# Substitutions in a nanobody modelled against acyl carrier protein

The target was acyl carrier protein from Pseudomonadota.

Target sequence: MNITNDSVLNDIQGAILDVVGPEWADEMDITPDTNMTTGIELDSIEISKVIEAMFQRYPHVRFEEWFASMDIQRIMALTLGDIADFVVRESQGVSSA

Starting nanobody (numbered sequentially along the chain, as is the target): QVKLEESGGGLVQAGGSLRLSCAASGSIRRFFFVGWFRQAPGKEREFVADILSIGGITYYADSVKGRFTIYRDNYKNTVYLQMNSLKPEDTAVYYCNAYDLKRQREYWGQGTQVTVSS

The predicted pose of the binder on its target:
């Protein structure tokens, strides 16, 4: 089982670096408490690219349904830890190919 | 300066349809969400619909679910509100609303009047 909170946070960091470039690697401090929308100083296009990369990385996770169950204020309050927790929960019981 | 321009309002009979447009002066994709509020005379402004930049996820007030559809056209730099099965209680000024995440600032259009006659 390779999907853990730490592995998801590492995947998120990798997605951010893919969007902004590798030269920013040392300036990022990705923690479970980092706010998804405001804590990494990305604009709306960049945030969307990062999250959509997560959709592609974890195709078994029902991200769109999850976001649709919230209001805008809840989404703007989400942390990267919340994302990781959801991915881990959705990955439990998923059969390997 | 960001500018939101609504159009498509007008007078329509109950059961009819209208499509509102909200055009942005820059890229509509810069906004974390774009949506619509409405205000009837003597009432508070109320939420109608939003479309989120993430995945194009949409939100609707209960009073309009199943009748209204919000969608985005990135090529035309415009967000639309398709309003079907209109009722007299939908009569209001409809405002486009957008949030710029990077600037942490909310923007409003000047509004477009929708009047639904019985």
């Amino acid at each position: 089982m390779n999907i853990t909170n730490d592995s998801v946070l590492n995947d998120i960091q990798g997605a951010i670096l893919d969007v902004v470039g590798p030269e920013w690697a040392d300036e990022m401090d990705i923690t479970p408490d980092t706010n998804m929308t405001t804590g990494i100083e990305l604009d709306s296009i960049e945030i969307s690219k990062v999250i959509e990369a997560m959709f592609q990385r974890y195709p078994h996770v029902r991200f769109e349904e999850w976001f649709a169950s919230m209001d805008i204020q809840r989404i703007m309050a989400l942390t990267l830890g919340d994302i990781a927790d959801f991915v881990v929960r959705e990955s439990q019981g998923v059969s390997s190919a | 300066q960001v500018k939101l321009e609504e159009s498509g309002g007008g007078l329509v009979q109950a059961g009819g349809s209208l499509r509102l447009s909200c055009a942005a002066s820059g890229s509509i994709r810069r906004f974390f969400f774009v949506g619509w509020f409405r205000q009837a005379p003597g009432k508070e402004r109320e939420f109608v619909a939003d479309i989120l930049s993430i995945g194009g996820i949409t939100y609707y007030a209960d009073s309009v679910k199943g009748r209204f559809t919000i969608y985005r056209d990135n090529y035309k730099n415009t967000v639309y509100l398709q309003m079907n099965s209109l009722k007299p209680e939908d009569t209001a000024v409809y405002y486009c609303n957008a949030y710029d995440l990077k600037r942490q600032r909310e923007y409003w259009g000047q509004g477009t009047q929708v009047t639904v006659s019985s």

Nothing was measured in the laboratory: every structure, and every effect on binding, was a computational prediction.

1. The first candidate combined R30→H + G55→N + Y59→W. In the starting nanobody, R30 in CDR1 made a backbone hydrogen bond with target S44. In CDR2, G55 barely reached the target, while Y59 hydrogen-bonded to the backbone of target F67 and lay against A68 and I72. The candidate was predicted to bind more weakly. It had no reliable pose, so the loss could not be traced to one substitution, and the starting design remained the parent sequence.

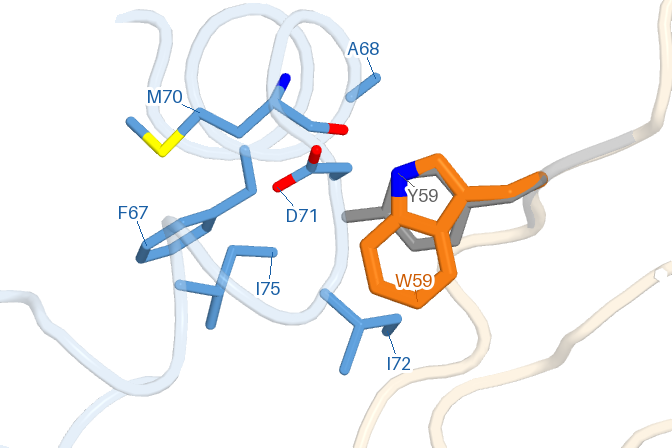
Y59→W near target F67, A68 and I72, with the candidate overlaid on the parent's pose; in the close-ups the old side chain is gray, the new one orange and the target's residues blue. Only one of the repeated predictions is pictured each time, with dashes for its possible hydrogen bonds; the discussion ignores those that don't recur across predictions.

2. G55→Y put an aromatic ring where the nanobody's glycine had only grazed target E52, F55 and E64. Predicted binding became far tighter, and this candidate became the parent sequence. The tyrosine packed against target I51, F63, E64 and F67. Nanobody I54 gave up its contact with I51, and nanobody F32 gained one with target S44. The ring probably covered a largely hydrophobic patch that glycine, lacking a side chain, had left open.

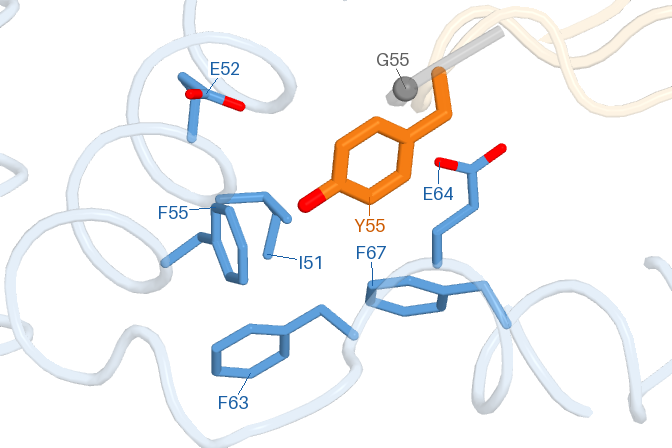
G55→Y beside target I51, F63, E64 and F67.

3. Next came R30→K + F31→L + Y99→F. Nanobody R30 had its backbone bond to target S44, F31 brushed the same serine, and Y99 in CDR3 rested on target M76. The candidate was predicted to bind more tightly, and all three substitutions were carried forward. K30 kept the backbone bond and added packing on target I45, L31 still only brushed S44, and F99 stayed on M76. Nanobody Q104 also gained a hydrogen bond to the backbone of target T37 and contact with T38. The extra contacts may explain the gain, but no single substitution could be credited.

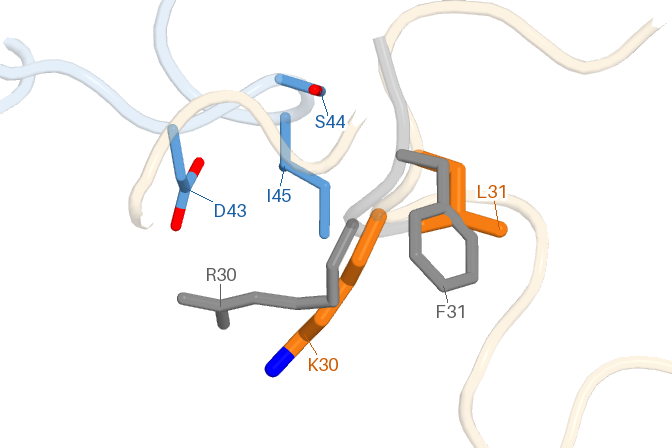
R30→K + F31→L beside target D43, S44 and I45.

4. F32→G + F33→Y + Y55→L altered three aromatic residues of the nanobody. F32 had packed on target T37, S44, I75 and M76 and made a backbone hydrogen bond with S44. F33 had touched target I72, and Y55 had covered the patch around I51 and F67. Binding was predicted to be far weaker, and no dependable pose emerged. Removing the rings at 32 and 55 plausibly cost much buried surface, although the effects were not separated.

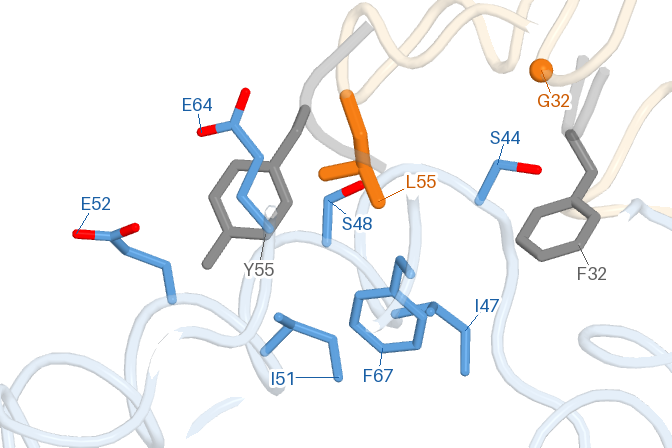
Y55→L + F32→G near target S44, I47, I51 and F67, overlaid on the parent's pose.

5. L101→Q exchanged a CDR3 leucine, which lay against target T37, D43 and I47, for a polar side chain of similar size. This candidate was predicted to bind far more weakly and could not be placed with confidence. In this sequence context, glutamine apparently did not make up for the leucine's packing.

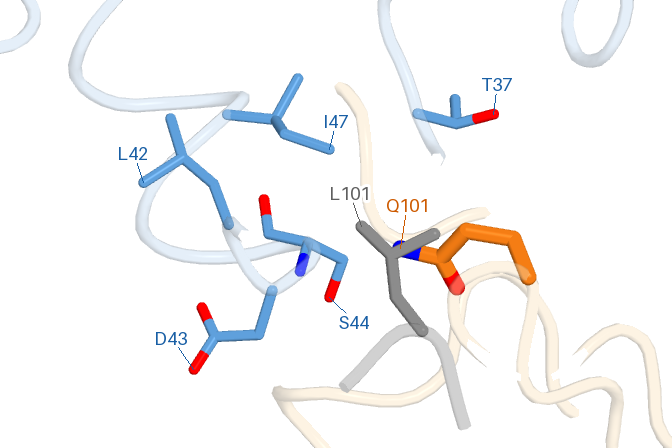
L101→Q near target T37, L42, D43, S44 and I47.

6. L101→G removed the same side chain altogether from its place against target T37, D43 and I47. The prediction was for weaker binding, though the drop was smaller than with glutamine. G101 scarcely touched target T37 and T38, and contacts shifted elsewhere. Nanobody K30 reached target D43 and Y55 hydrogen-bonded to and packed on target E52, while nanobody I57 lost target E64 and Y59 lost target A68 and D71. The missing leucine may have let the whole nanobody settle a little differently.

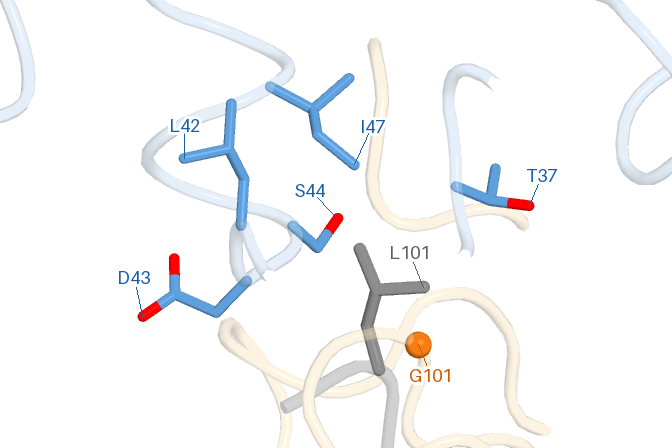
L101→G near target T37, D43 and I47.

7. Y55→L + I57→L + Q104→G changed both CDR2 and CDR3. In the parent sequence, Y55 and I57 shared target E64 and F67, with I57 also on A68, and Q104 engaged target T37 and T38. Far weaker binding was predicted, with no trustworthy pose. Leucine at 55 had now appeared in two much weaker candidates, but each time alongside other substitutions that could have been responsible.

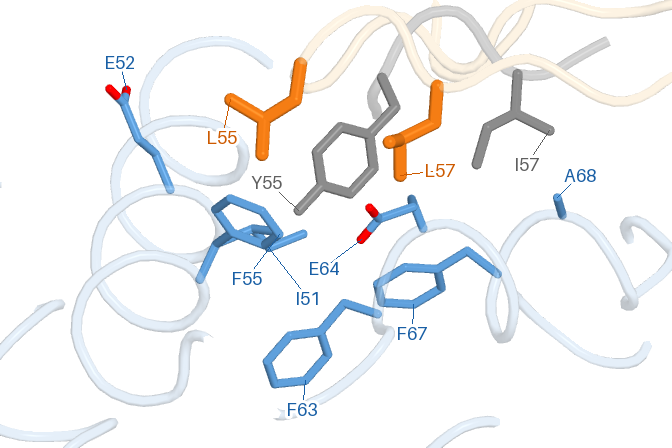
Y55→L + I57→L beside target I51, F63, E64, F67 and A68.

8. In D50→W + F99→V + Q104→D, the nanobody residues replaced had contacted target I72, M76 and the T37–T38 loop, respectively. The candidate was expected to bind far more weakly, and its position on the target was uncertain. Tryptophan may have crowded I72, valine may have fallen short of M76, or aspartate may have been unwelcome near an acidic stretch of the target.

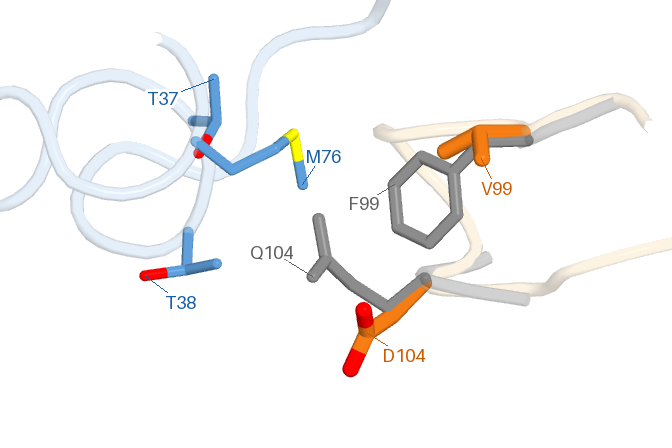
Q104→D + F99→V near target T37, T38 and M76, overlaid on the parent's pose.

9. I57→M replaced a branched CDR2 side chain that packed on target E64, F67 and A68 with a longer, more flexible one. Predicted binding fell sharply. Methionine kept only the F67 contact, and its neighbours were disturbed: nanobody I54 lost target I47 and F67, and nanobody Y55 lost target I51 while gaining target F55. Isoleucine's compact shape probably helped seat the whole loop, so hydrophobicity alone was not enough.

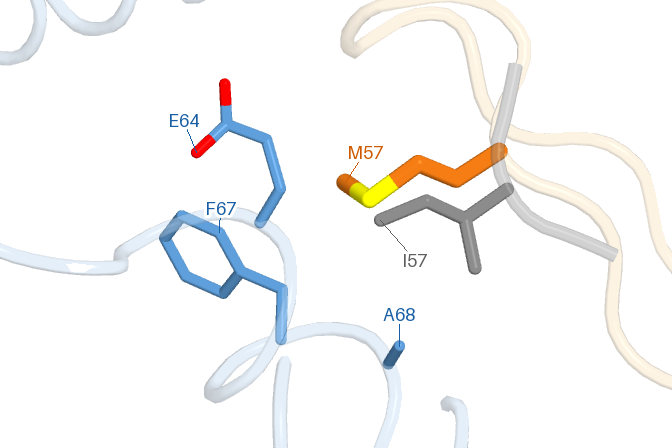
I57→M beside target E64, F67 and A68.

10. The candidate F32→L + S53→K + Y59→R followed. Nanobody F32 had spanned target T37, S44, I75 and M76, and S53 had lightly touched target S44 and S48. Y59 had bonded to the backbone of target F67 and packed along A68, M70, D71 and I72. The combination was predicted to bind far more weakly and gave no reliable pose. Two rings were lost and two long cationic side chains introduced, and any of these changes could have spoiled the fit.

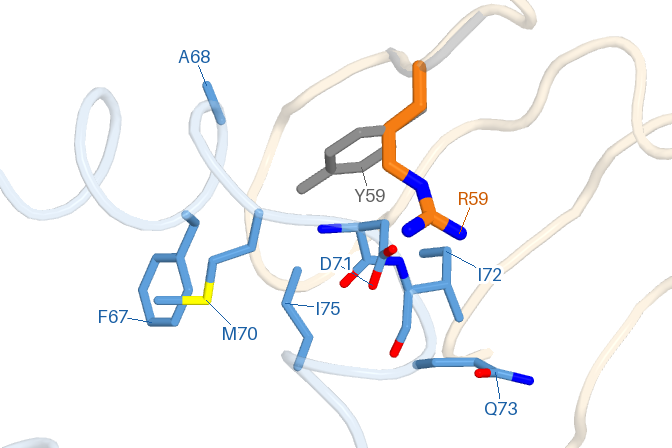
Y59→R near target F67, A68, M70, D71 and I72, overlaid on the parent's pose.

11. L31→T + F32→L + Y55→F involved the nanobody's slight contact with target S44 at 31, its packing on target T37, I75 and M76 at 32, and the ring against target I51 and F67 at 55. Computed binding was far weaker, and the pose was unresolved. F32→L was shared with the previous candidate, which made it a suspect, but a role for the hydroxyl of Y55 could not be excluded.

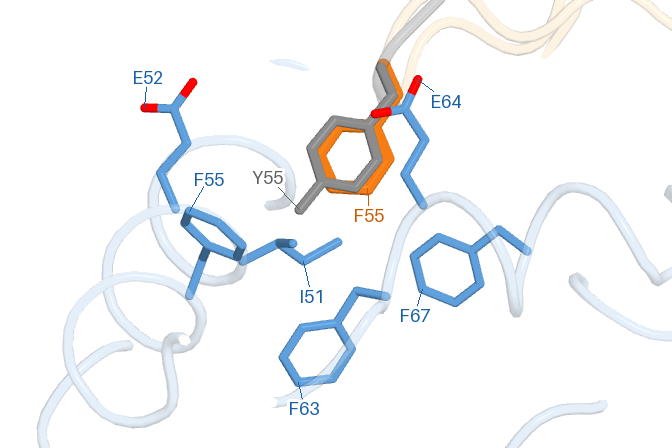
Y55→F beside target I51, F63, E64 and F67.

12. S53→P + Y59→L + Q104→H replaced a nanobody serine close to target S44 and S48, together with the residues that hydrogen-bonded to the backbones of target F67 and T37. The candidate was predicted to bind far more weakly, without a credible pose. Leucine cannot make tyrosine's side-chain hydrogen bond, and proline could have distorted CDR2, but neither explanation was tested alone.

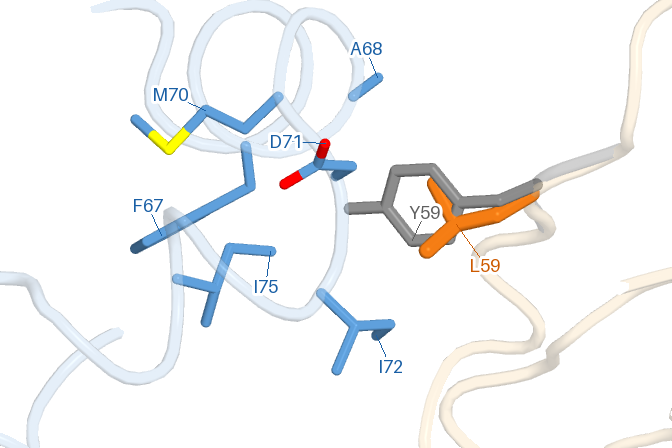
Y59→L near target F67, A68, M70 and I72, overlaid on the parent's pose.

13. With F32→N + I57→L + L101→H, each CDR was changed at a hydrophobic contact: F32 on target I75 and M76, I57 on target F67 and A68, and L101 on target T37 and I47. Modelled binding weakened greatly, and no pose could be trusted. Disturbing several separate packing sites at once may have been more than the interface could absorb.

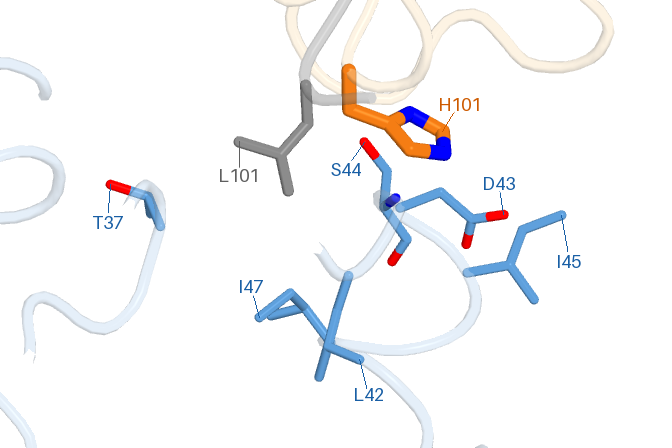
L101→H near target T37, D43, S44 and I47, overlaid on the parent's pose.

14. L31→A + S53→P + F99→Y changed two nanobody residues that only skimmed target S44 and restored the original tyrosine where F99 met target M76. The prediction was for far weaker binding, with no settled pose. Since tyrosine at 99 had been compatible with the earlier complexes, the backbone restriction imposed by P53 was a likelier cause, though A31 could also have contributed.

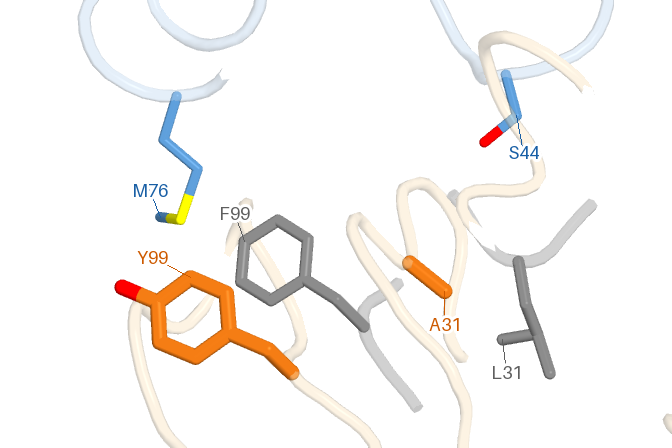
F99→Y + L31→A near target M76 and S44.

15. Q104→R lengthened and charged the CDR3 residue that hydrogen-bonded to the backbone of target T37 and packed on T38. This candidate was predicted to bind far more weakly. Arginine bonded to the backbone of T38 instead, and nanobody L101 lost its contact with target I47. Although target E41 lay nearby, no salt bridge appeared. The longer side chain may have displaced CDR3, but these modest shifts did not fully explain so large a loss.

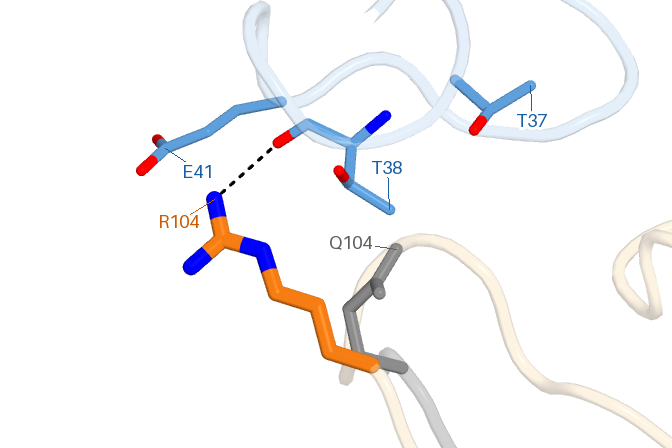
Q104→R beside target T37, T38 and E41.

16. D50→N neutralised a CDR2 aspartate whose target contact was with I72, while keeping nearly the same shape. Predicted binding was far weaker, and the complex had no dependable pose. Packing against an isoleucine did not explain a need for negative charge, so the aspartate may instead have supported the nanobody's own loop structure.

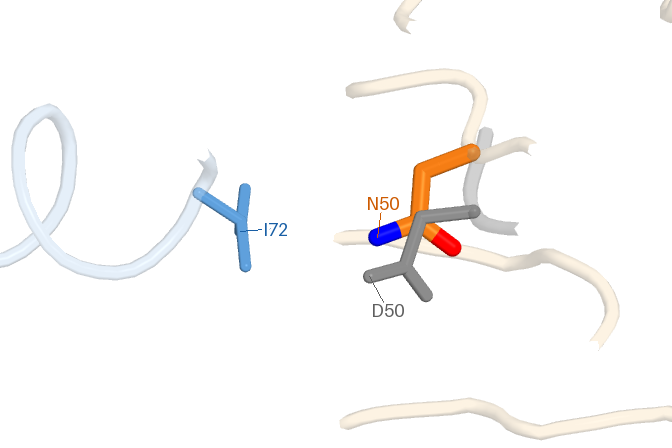
D50→N near target I72.

17. D50→S placed a smaller neutral residue at the same site next to target I72. It too was predicted to bind far more weakly and lacked a reliable pose. Together, the two single substitutions suggested that the carboxylate itself mattered in this parent sequence, for a reason the target contacts did not reveal.

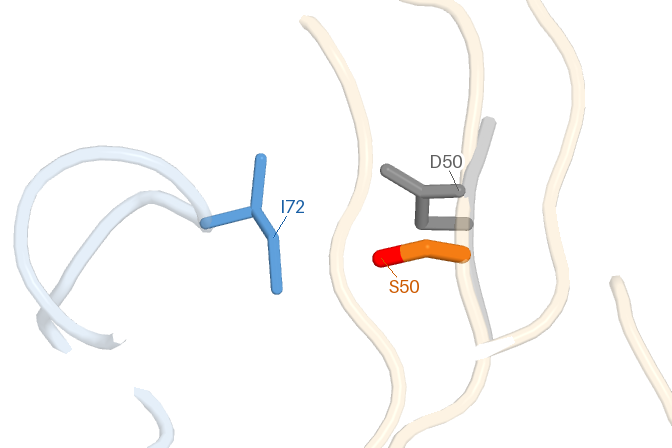
D50→S near target I72.

18. F33→N + L101→Q + R105→E replaced the nanobody's ring on target I72, its leucine on target T37, D43 and I47, and a CDR3 arginine with no steady target contact. The candidate was predicted to bind more tightly and became the parent sequence. Q101 hydrogen-bonded to target S44 and to the backbones of T37 and L42, and still packed on T37. N33 barely reached I72, and E105 made no steady contact. Nanobody K30 gained packing on target D43, and both K30 and L31 gained backbone bonds with S44. In exchange, nanobody I54 lost target I47, I57 lost target E64, and Y59 lost its bond to target F67. Because L101→Q alone had been strongly unfavourable, its effect evidently depended on one or both of the other substitutions. The smaller residue at 33 may have let glutamine reach its polar partners, but this was not isolated.

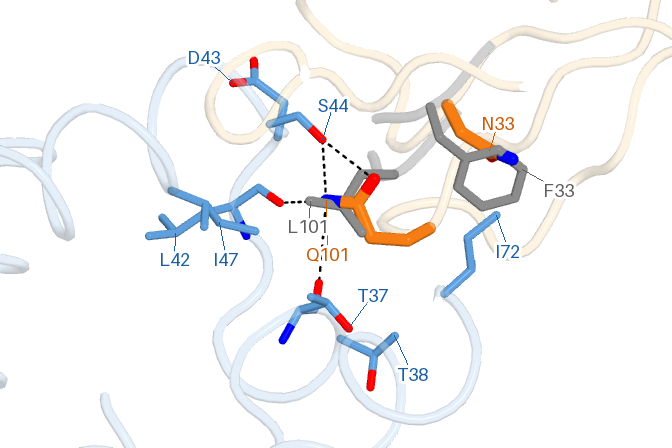
L101→Q + F33→N near target T37, L42, D43, S44 and I72.

19. Y55→W enlarged the CDR2 ring that packed on target I51, F63, E64 and F67. Far weaker binding was predicted, and the substitution was not kept. Tryptophan touched the same residues, but nanobody F32 lost its backbone bond with target S44 and D50 lost target I72. Nanobody N33 gained contact with I72, and F99 and Q104 with target T38. The bulkier ring may have shifted the nanobody at a cost to distant contacts.

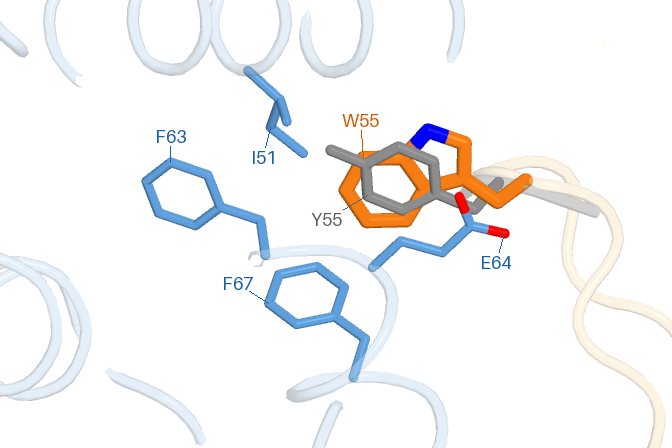
Y55→W beside target I51, F63, E64 and F67.

The best design was candidate 18, which was predicted to bind far more tightly than the starting nanobody and had a confidently modelled interface. It carried R30→K + F31→L + F33→N + G55→Y + Y99→F + L101→Q + R105→E.

Final sequence: QVKLEESGGGLVQAGGSLRLSCAASGSIRKLFNVGWFRQAPGKEREFVADILSIYGITYYADSVKGRFTIYRDNYKNTVYLQMNSLKPEDTAVYYCNAFDQKRQEEYWGQGTQVTVSS

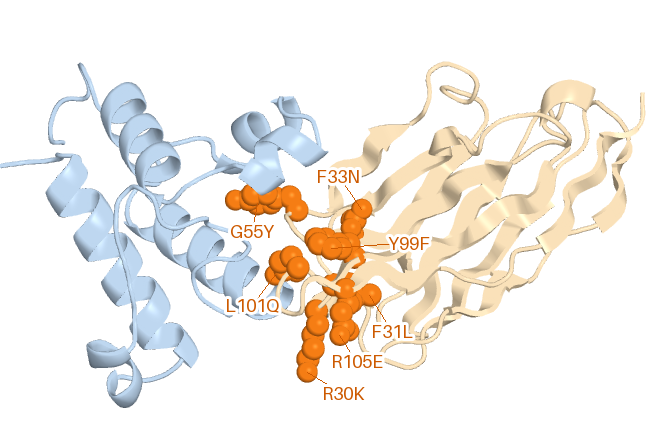
The final complex, with the target in pale blue, the nanobody in pale orange and the side chains that differ from the start as orange spheres.

The predictions favoured a binder that covered two hydrophobic areas of this target with closely fitting side chains. The area around target I51, F63 and F67 was best served by tyrosine at nanobody position 55, the only substitution shown to help on its own, flanked by I54 and I57. The area around target I72, I75 and M76 was met by aromatic nanobody residues F32, Y59 and F99, with L52 and D50 also against I72. The evidence for keeping those rings came only from combined substitutions.

At the more polar stretch from target T37 to S44, the predictions favoured backbone hydrogen bonds from nanobody residues 30 to 32, with K30 and K102 lying against target D43. Position 101 suited either leucine for packing or, together with N33 and E105, glutamine for hydrogen bonding.

The predictions argued against tryptophan at nanobody position 55, methionine at 57, asparagine or serine at 50, arginine at 104, and glycine or an unaccompanied glutamine at 101. Proline at 53 was also suspect, although it was never tried alone.